A tyrosine flanked by two isoleucines marks the middle of this site on dihydrodipicolinate synthase from Oceanicoccus. It lies on a β-strand, and a 64-residue minibinder is modelled with its own first strand alongside. All structures and binding effects described here, however reasonable they look, come from computation rather than measurement.

Target sequence: MEAQRQSIDDLARRHFGRQLNGQKDNDIALMQRLLDENIVTSRDVRQLQSMGLILGQILKSQKGLSWIIYIDKYGRSKALQVRGFEKEFIFPVTQISRKAEVGIRVNVAEIYKELEQTVIDIRNKPPF

Starting binder: SPFTEAEIAAMPPEVRAAYERGLPVVVVREDEEEDEDEEGYVYYYVGAGSGSEAKYTYRRRRAQ

Backbone model:
Amino acid sequence: MEAQRQSIDDLARRHFGRQLNGQKDNDIALMQRLLDENIVTSRDVRQLQSMGLILGQILKSQKGLSWIIYIDKYGRSKALQVRGFEKEFIFPVTQISRKAEVGIRVNVAEIYKELEQTVIDIRNKPPF
Amino acid sequence: SPFTEAEIAAMPPEVRAAYERGLPVVVVREDEEEDEDEEGYVYYYVGAGSGSEAKYTYRRRRAQ
């Protein structure tokens, strides 16, 4: 997890003289710039997934979520779990790579807003 | 199989028996990188997607 974050931070330092600081607006803006300037492209699946992980860390910090490992017949994934909602999961790691793979221009802030809305929607459900 | 040999060996007897019978098993656990070497929980959902789904909760260091 830290190595993936450091990889994106190194790119921001090298290309912009900036760094990730765990704050939503700063980190989203830096990642958006890495994408818009083609420093990270649709081919760079690992770096795109590292960006998804960074979004997940911001969401975790802002909403008080927990990282969990989800394993089923299809494989294993990192997910965020909302406390009290054991069967509701958020999968941020592939959110950027999935859009980039199909050639959609990625809007990092919009993806983050969708993740936030998912948390809100989960918390509005009965917890039973 | 999506589970490693270690993960199958760590399944509690009830869960492992169900897994060996071919029942669907979903495992949810705390991310090891986020946690120290102390406590955490592992949840096993056996028969997921049916009305007879069973849930088992164990502490992470248990039965490993």

The binder's Val27, Arg29 and Asp31 form backbone hydrogen bonds with the target's Ile71, Ile69 and Trp67, while its Val26 and Val28 meet that central tyrosine, Tyr70. Each design makes substitutions in the running best, initially the starting binder.

## Design 1: Glu30 and Tyr43

Glu30 to Trp changes a first-strand residue that only grazes the target's Trp67, Ile68 and Ile69. Tyr43 to Lys changes a second-strand residue with no steady partner. The pair is computed to be neutral and is not kept. Trp30 stays marginal, and although Lys43 forms a salt bridge with the target's Glu86, exposure to water may make that bridge worth little.

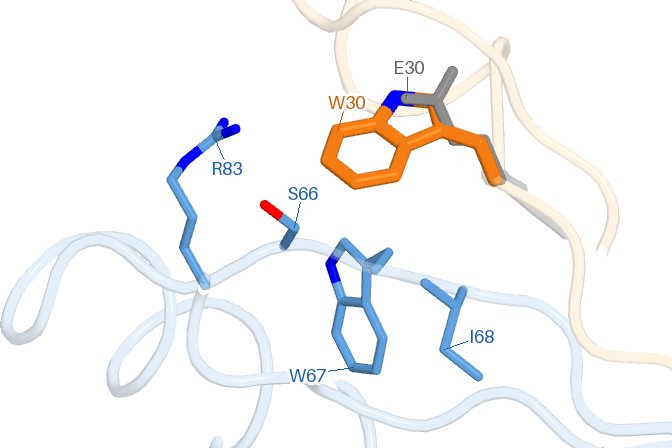
Glu30 to Trp is shown with the old side chain gray, the new one orange, and the target's Ser66, Trp67, Ile68 and Arg83 blue. These views use one predicted model apiece and draw its polar contacts as dashes; the text counts only contacts that most of the models share.

## Design 2: Val27 and Asp31

Val27 to Asn comes with Asp31 to Tyr. The valine rests against the target's Ile71, while the aspartate, in a loop, touches the target's Trp67 and Ile69 and pairs with its Lys78. This design is computed to be strongly unfavorable, and no reliable bound arrangement emerges. Asparagine is polar and suits strands less well than valine, and tyrosine cannot keep the salt bridge, so either could contribute.

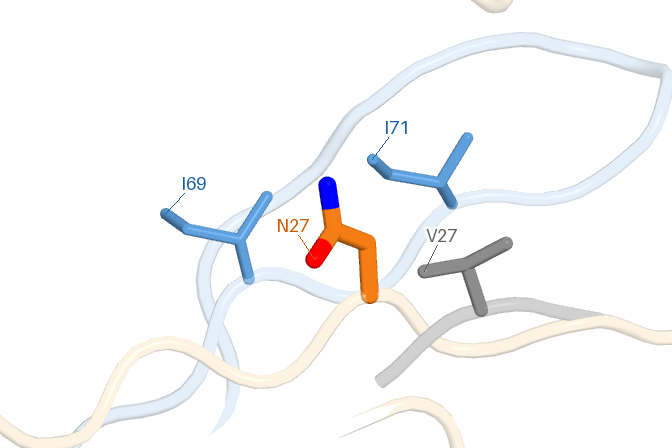
Val27 to Asn appears beside the target's Ile69 and Ile71.

## Design 3: Val28

Val28 to Trp enlarges a first-strand side chain nestled among the target's Ile68, Tyr70 and Phe89. The substitution is computed to be very unfavorable, leaving the binder's placement uncertain. Tryptophan is hydrophobic, but its double ring is probably too large for the space between these residues.

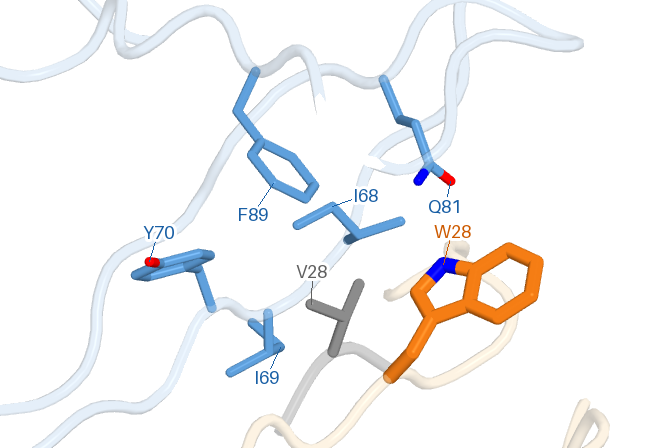
Val28 to Trp is overlaid on the earlier pose, among the target's Ile68, Tyr70 and Phe89.

## Design 4: Asp31 and Glu33

Asp31 to Tyr again replaces the partner of the target's Lys78, now with Glu33 to Asp at a loop position that brushes the same lysine. The computed effect is neutral, so the running best stands. Tyr31 keeps the backbone bond and lies against the target's Met1, Trp67, Ile68 and Ile69, perhaps repaying the lost salt bridge. That tolerance casts suspicion on Asn27 in design 2.

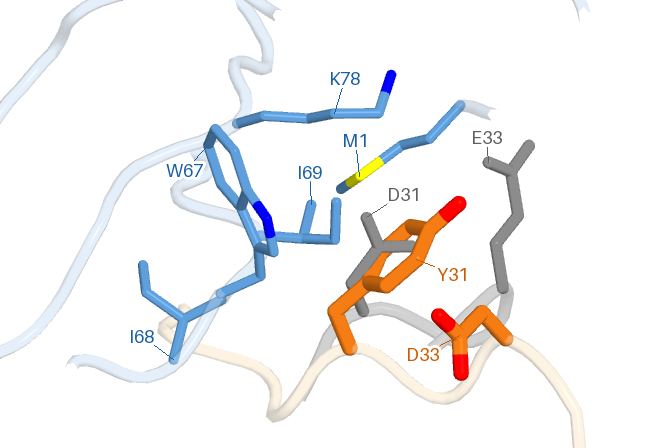
Asp31 to Tyr and Glu33 to Asp are drawn with the target's Met1, Trp67, Ile68, Ile69 and Lys78.

## Design 5: Arg29 and Glu33

Arg29 to Phe removes a positive charge that lies on the target's Ile69, close to its Arg76. Glu33 to Met alters the loosely engaged loop. Together they are computed to make no real difference. Phe29 preserves both the packing and the backbone bond with Ile69. Any relief of repulsion may be offset as the binder's Pro2 loses its backbone hydrogen bond to Arg76.

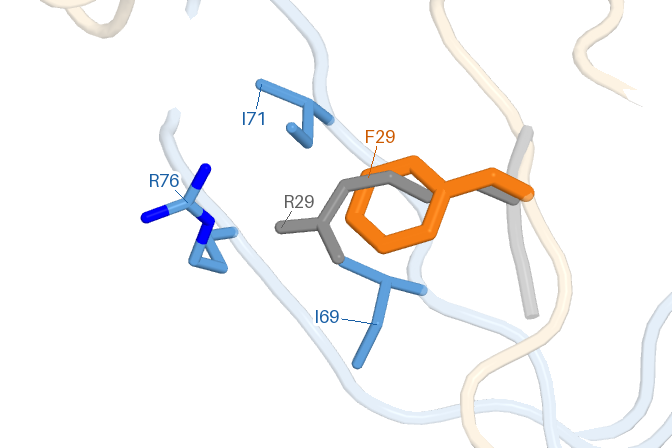
Arg29 to Phe is shown near the target's Ile69, Ile71 and Arg76.

## Design 6: Tyr45

Tyr45 to Arg replaces a second-strand ring that leans on the target's Lys87. This is computed to be neutral. Arg45 only skims the target's Tyr70 and Phe89, and the binder's Glu53 loses its salt bridge to Lys87, suggesting that these lysine contacts can be spared here.

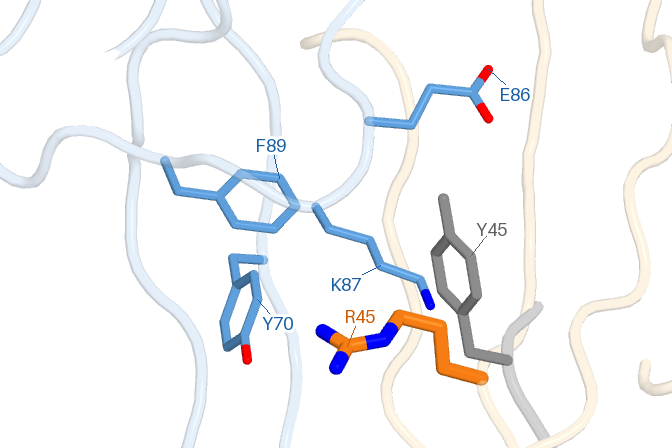
Tyr45 to Arg appears with the target's Tyr70, Glu86, Lys87 and Phe89.

## Design 7: Asp31 and Tyr45

Asp31 to Tyr and Tyr45 to Arg now come together, replacing partners of the target's Lys78 and Lys87. The combination is computed to be strongly unfavorable, with no dependable model of the complex. Each substitution has appeared in a neutral design, so the interface may absorb a disturbance on one side but not on both. Tolerated substitutions need not stay tolerated when combined.

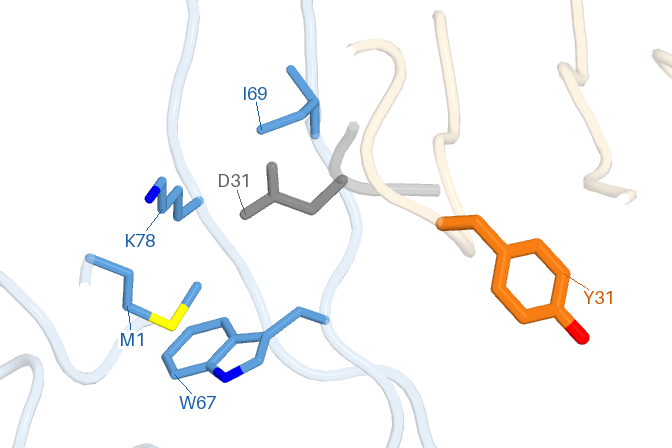
Asp31 to Tyr is laid onto the earlier pose beside the target's Met1, Trp67, Ile69 and Lys78.

## Design 8: Lys55

Lys55 to Ser shortens a third-strand residue that forms a salt bridge with the target's Glu86. Computed binding is essentially unchanged. Ser55 makes only glancing contact with the target's Lys87, so the original bridge seems to contribute little.

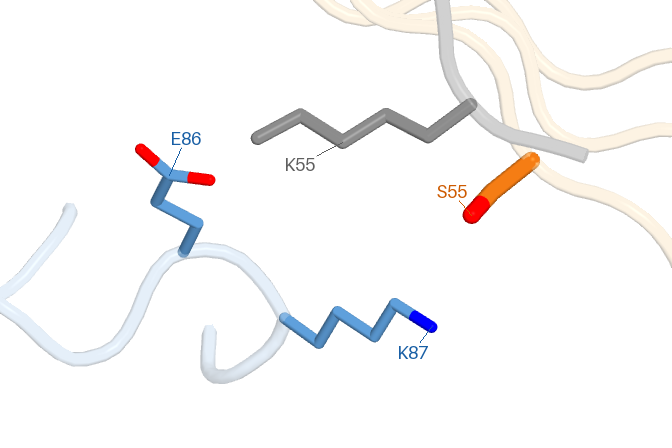
Lys55 to Ser is drawn with the target's Glu86 and Lys87.

## Design 9: Val28 and Glu53

Val28 to Pro alters the contact with the target's Ile68, Tyr70 and Phe89, and Glu53 to Asp shortens a loop partner of its Lys87. The result is computed to be highly unfavorable, and the binder cannot be placed with confidence. Proline lacks an amide hydrogen and could distort the middle of the pairing strand, making it the likelier cause, though it is not tested alone.

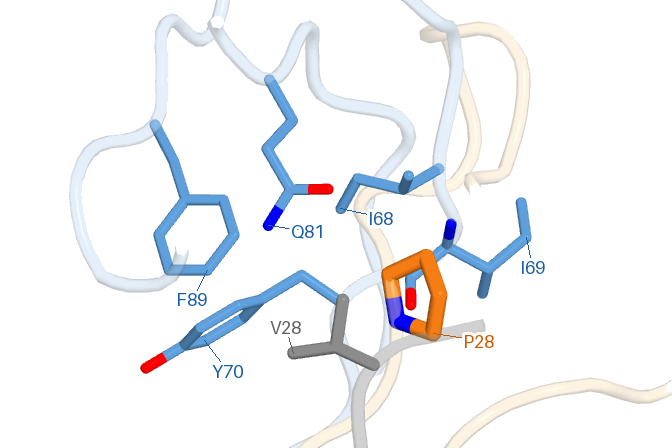
Val28 to Pro is superimposed on the earlier pose, with the target's Ile68, Tyr70 and Phe89.

## Design 10: Pro2 and Gly51

Pro2 to Gln changes a loop residue that touches the target's Asp72 and Lys73 and bonds through its backbone to Arg76. Gly51 to Pro changes another loop, at a position without lasting target contact. This design is computed to be strongly favorable and becomes the running best, carrying both substitutions forward.

Gln2 adds a hydrogen bond to the backbone of Asp72. Pro51 settles against the target's Tyr70, Lys87 and Phe89, while the binder's Glu53 and Lys55 lose their salt bridges. Proline can stiffen a loop and fits well against aromatic rings, a plausible source of the gain, but this comparison cannot divide the credit.

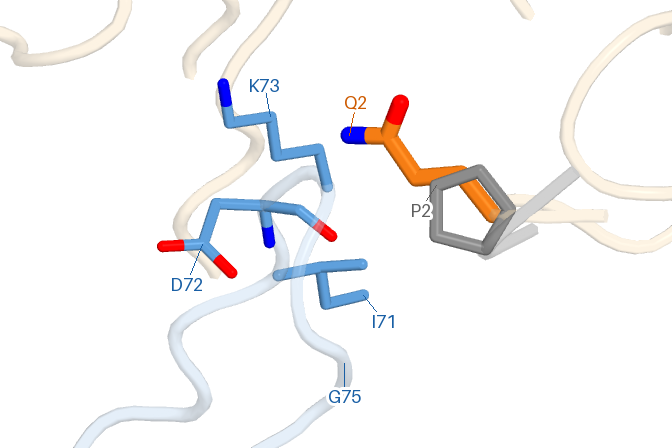
Pro2 to Gln is shown with the target's Ile71, Asp72, Lys73 and Gly75.

## Design 11: Glu7 and Glu33

Glu7 to Asp shortens the helix residue paired with the target's Arg76. Glu33 to Arg reverses a loop charge that now grazes the target's Met1. The outcome is computed to be neutral. Asp7 retains the salt bridge and Arg33 finds no steady partner, so either acidic side chain appears adequate at position 7.

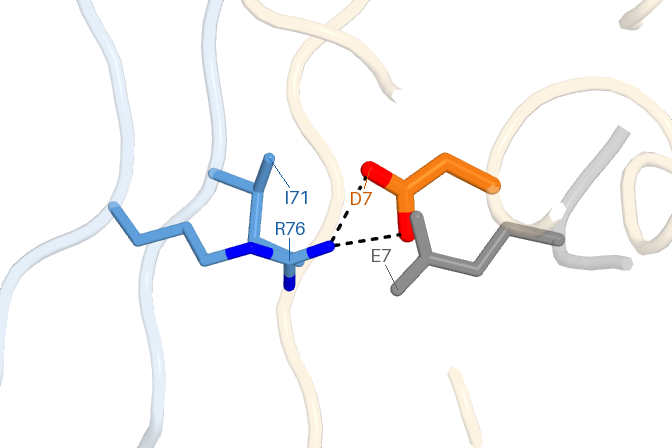
Glu7 to Asp appears beside the target's Ile71 and Arg76.

## Design 12: Arg29 and Asp31

Arg29 to Trp and Asp31 to Ile replace two residues touching the target's Ile69, the second also engaging its Trp67 and Lys78. They are computed to be neither favorable nor unfavorable. Trp29 keeps its backbone bond and rests on the target's Ile71. Ile31 covers the target's Trp67, Ile68 and Ile69 but loses the backbone bond and salt bridge, so nonpolar contact may simply replace polar contact.

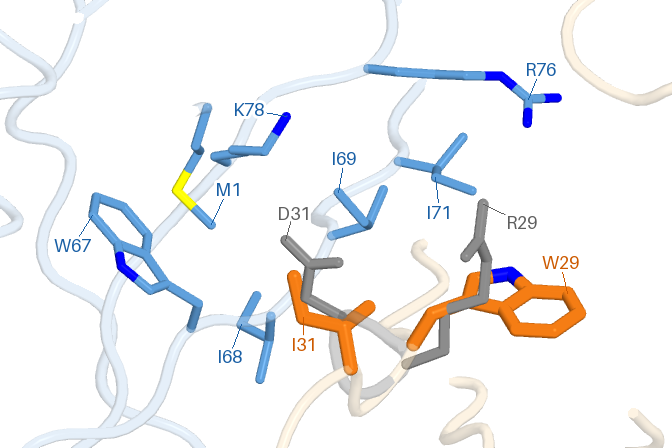
Arg29 to Trp and Asp31 to Ile are drawn with the target's Trp67, Ile69, Ile71, Arg76 and Lys78.

## Design 13: Tyr45

Tyr45 to His swaps a ring that touches the target's Lys87 and now also hydrogen bonds to the backbone of its Glu86. The exchange is computed to be neutral. His45 keeps the lysine contact without the hydrogen bond, which therefore looks dispensable.

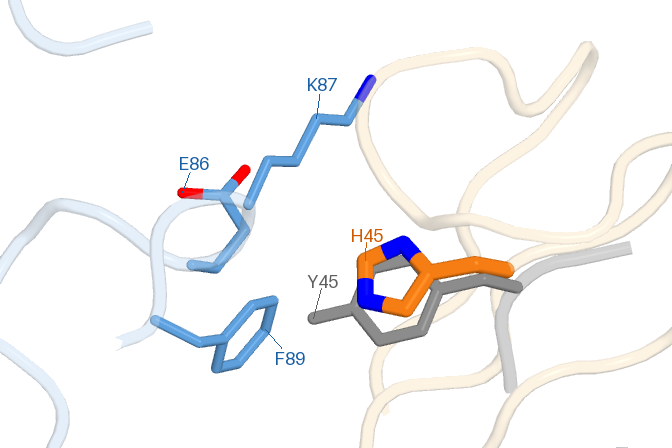
Tyr45 to His is shown near the target's Glu86, Lys87 and Phe89.

## Design 14: Val26 and Glu30

Val26 to Asn and Glu30 to Leu both fall in the first strand. The valine lies against the target's Tyr70 and Asp72, whereas the glutamate hardly reaches its Trp67 and Ile68. Their joint effect is computed to be strongly unfavorable. Leu30 remains peripheral, but Asn26 loses Tyr70. Removing nonpolar cover from that ring is the likelier explanation, although a cost from the leucine cannot be excluded.

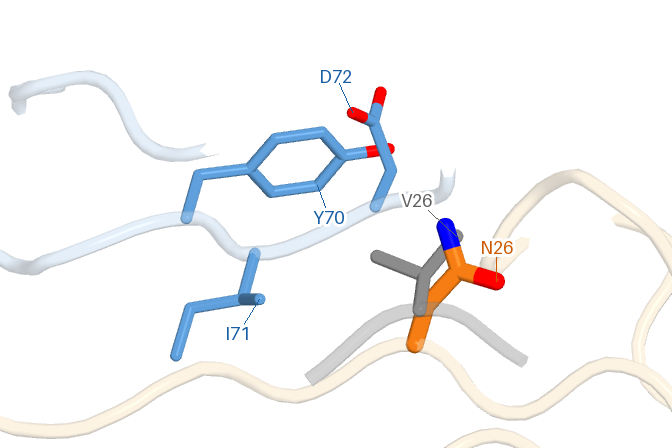
Val26 to Asn appears with the target's Tyr70, Ile71 and Asp72.

## Design 15: Val28 and Thr57

Val28 to Leu lengthens the side chain among the target's Ile68, Tyr70 and Phe89. Thr57 to Lys changes a third-strand residue that brushes the target's Lys87. The pair is computed to be unfavorable. Leu28 loses Ile68, Lys57 has no stable contact, and the binder's Gln2 and Tyr45 also give up interactions. Together with designs 3 and 9, this suggests that valine's compact, β-branched shape suits position 28.

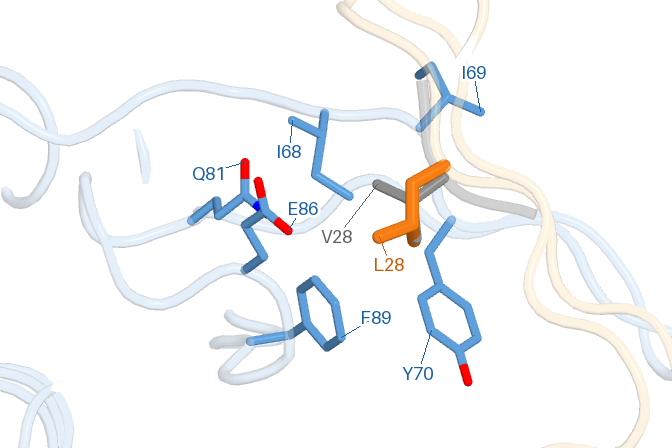
Val28 to Leu is drawn among the target's Ile68, Tyr70 and Phe89.

## Design 16: Glu34

Glu34 to Arg reverses a loop charge that pairs with the target's Lys60 and touches its Ser66. Binding is computed to stay about the same. Arg34 holds neither contact, perhaps because this acidic loop is mobile and gains little from any one pairing.

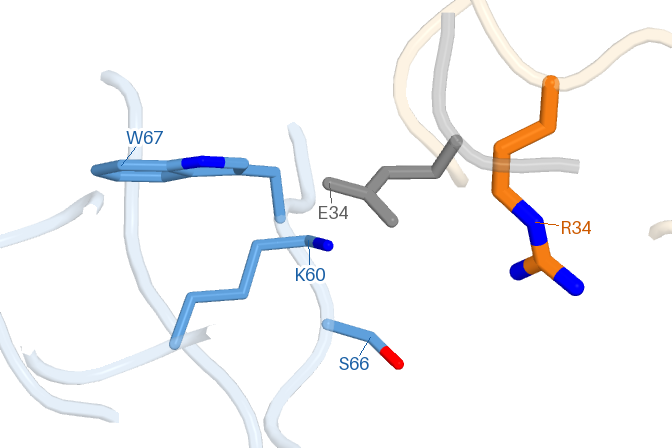
Glu34 to Arg is shown with the target's Lys60, Ser66 and Trp67.

## Design 17: Gln2

Gln2 to Ala trims the side chain that touches the target's Asp72 and Lys73 and bonds to the former's backbone. This substitution is computed to be neutral, and Gln2 stays. Ala2 touches the target's Lys73 and Gly75 and keeps the backbone bond to its Arg76. Since glutamine's extra bond seems unnecessary, Pro51 becomes the likelier source of the gain in design 10, though removing Pro2 could also matter.

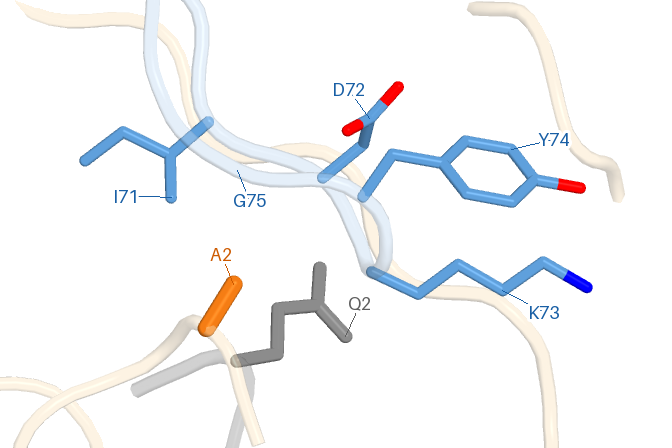
Gln2 to Ala appears beside the target's Asp72, Lys73 and Gly75.

## Design 18: Glu30

Glu30 to Pro changes the end of the first strand, where the glutamate only skims the target's Trp67 and Ile68. It is computed to be favorable, and Pro30 joins the running best. The proline itself makes little contact, but the neighboring Asp31 now reaches the target's Ile68. Tryptophan and leucine here appear in designs with no gain, so backbone restraint seems a better explanation than added hydrophobicity or removed charge.

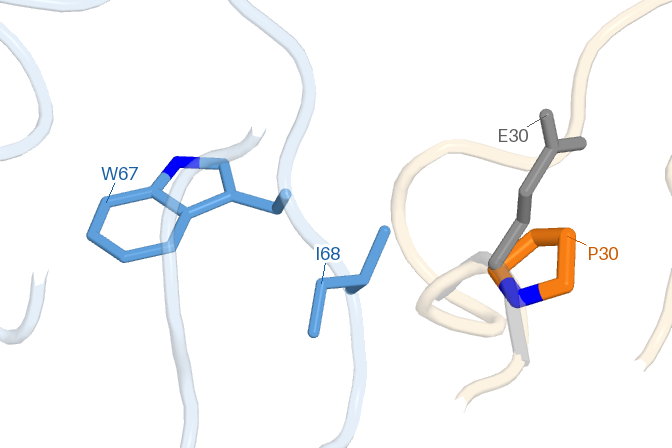
Glu30 to Pro is drawn with the target's Trp67 and Ile68.

## Design 19: Glu7 and Glu33

Glu7 to Arg reverses the charge paired with the target's Arg76, and Glu33 to Phe replaces a residue grazing its Met1. The design is computed to be very unfavorable and is set aside. Arg7 touches the target's Ile71 but has no salt bridge, Phe33 lacks a steady partner, and the binder's Gln2 loses its hydrogen bonds. Position 33 has varied in neutral designs, so repulsion between Arg7 and Arg76 is the more probable cause.

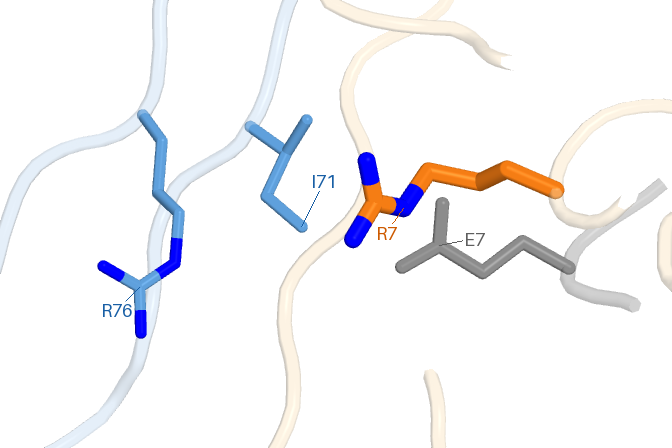
Glu7 to Arg is shown beside the target's Ile71 and Arg76.

## What the target wants

The overall best is design 18, which carries Pro2 to Gln, Glu30 to Pro and Gly51 to Pro. It is computed to be strongly favorable relative to the start, with a confidently predicted interface.

Its sequence: SQFTEAEIAAMPPEVRAAYERGLPVVVVRPDEEEDEDEEGYVYYYVGAGSPSEAKYTYRRRRAQ

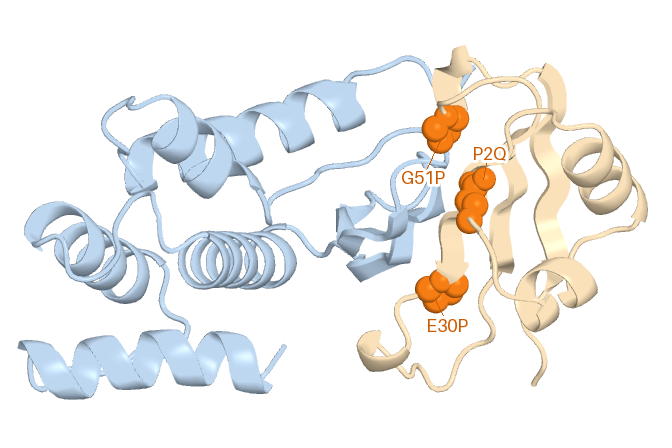
The whole complex shows the target in pale blue and the binder in pale orange, with the side chains from Pro2 to Gln, Glu30 to Pro and Gly51 to Pro as orange spheres.

The predictions favor a binder whose positions 27, 29 and 31 pair through the backbone with the target's strand from Trp67 to Ile71. Small, β-branched, nonpolar residues appear best at binder positions 26 to 28, with Val26 on the target's Tyr70 and Val28 among its Ile68, Tyr70 and Phe89. Proline is favored at binder position 30 and probably at 51, where it meets the same aromatic rings. Position 7 seems to need an acid facing the target's Arg76.

Side chains at binder positions 2, 29, 33, 34, 43 and 55 are more forgiving, and outlying salt bridges seem to add little individually. The predictions argue against bulk or proline at 28 and, less directly, against asparagine at 26 or 27 and positive charge at 7. They also disfavor combining Tyr31 with Arg45, although each is tolerated without the other.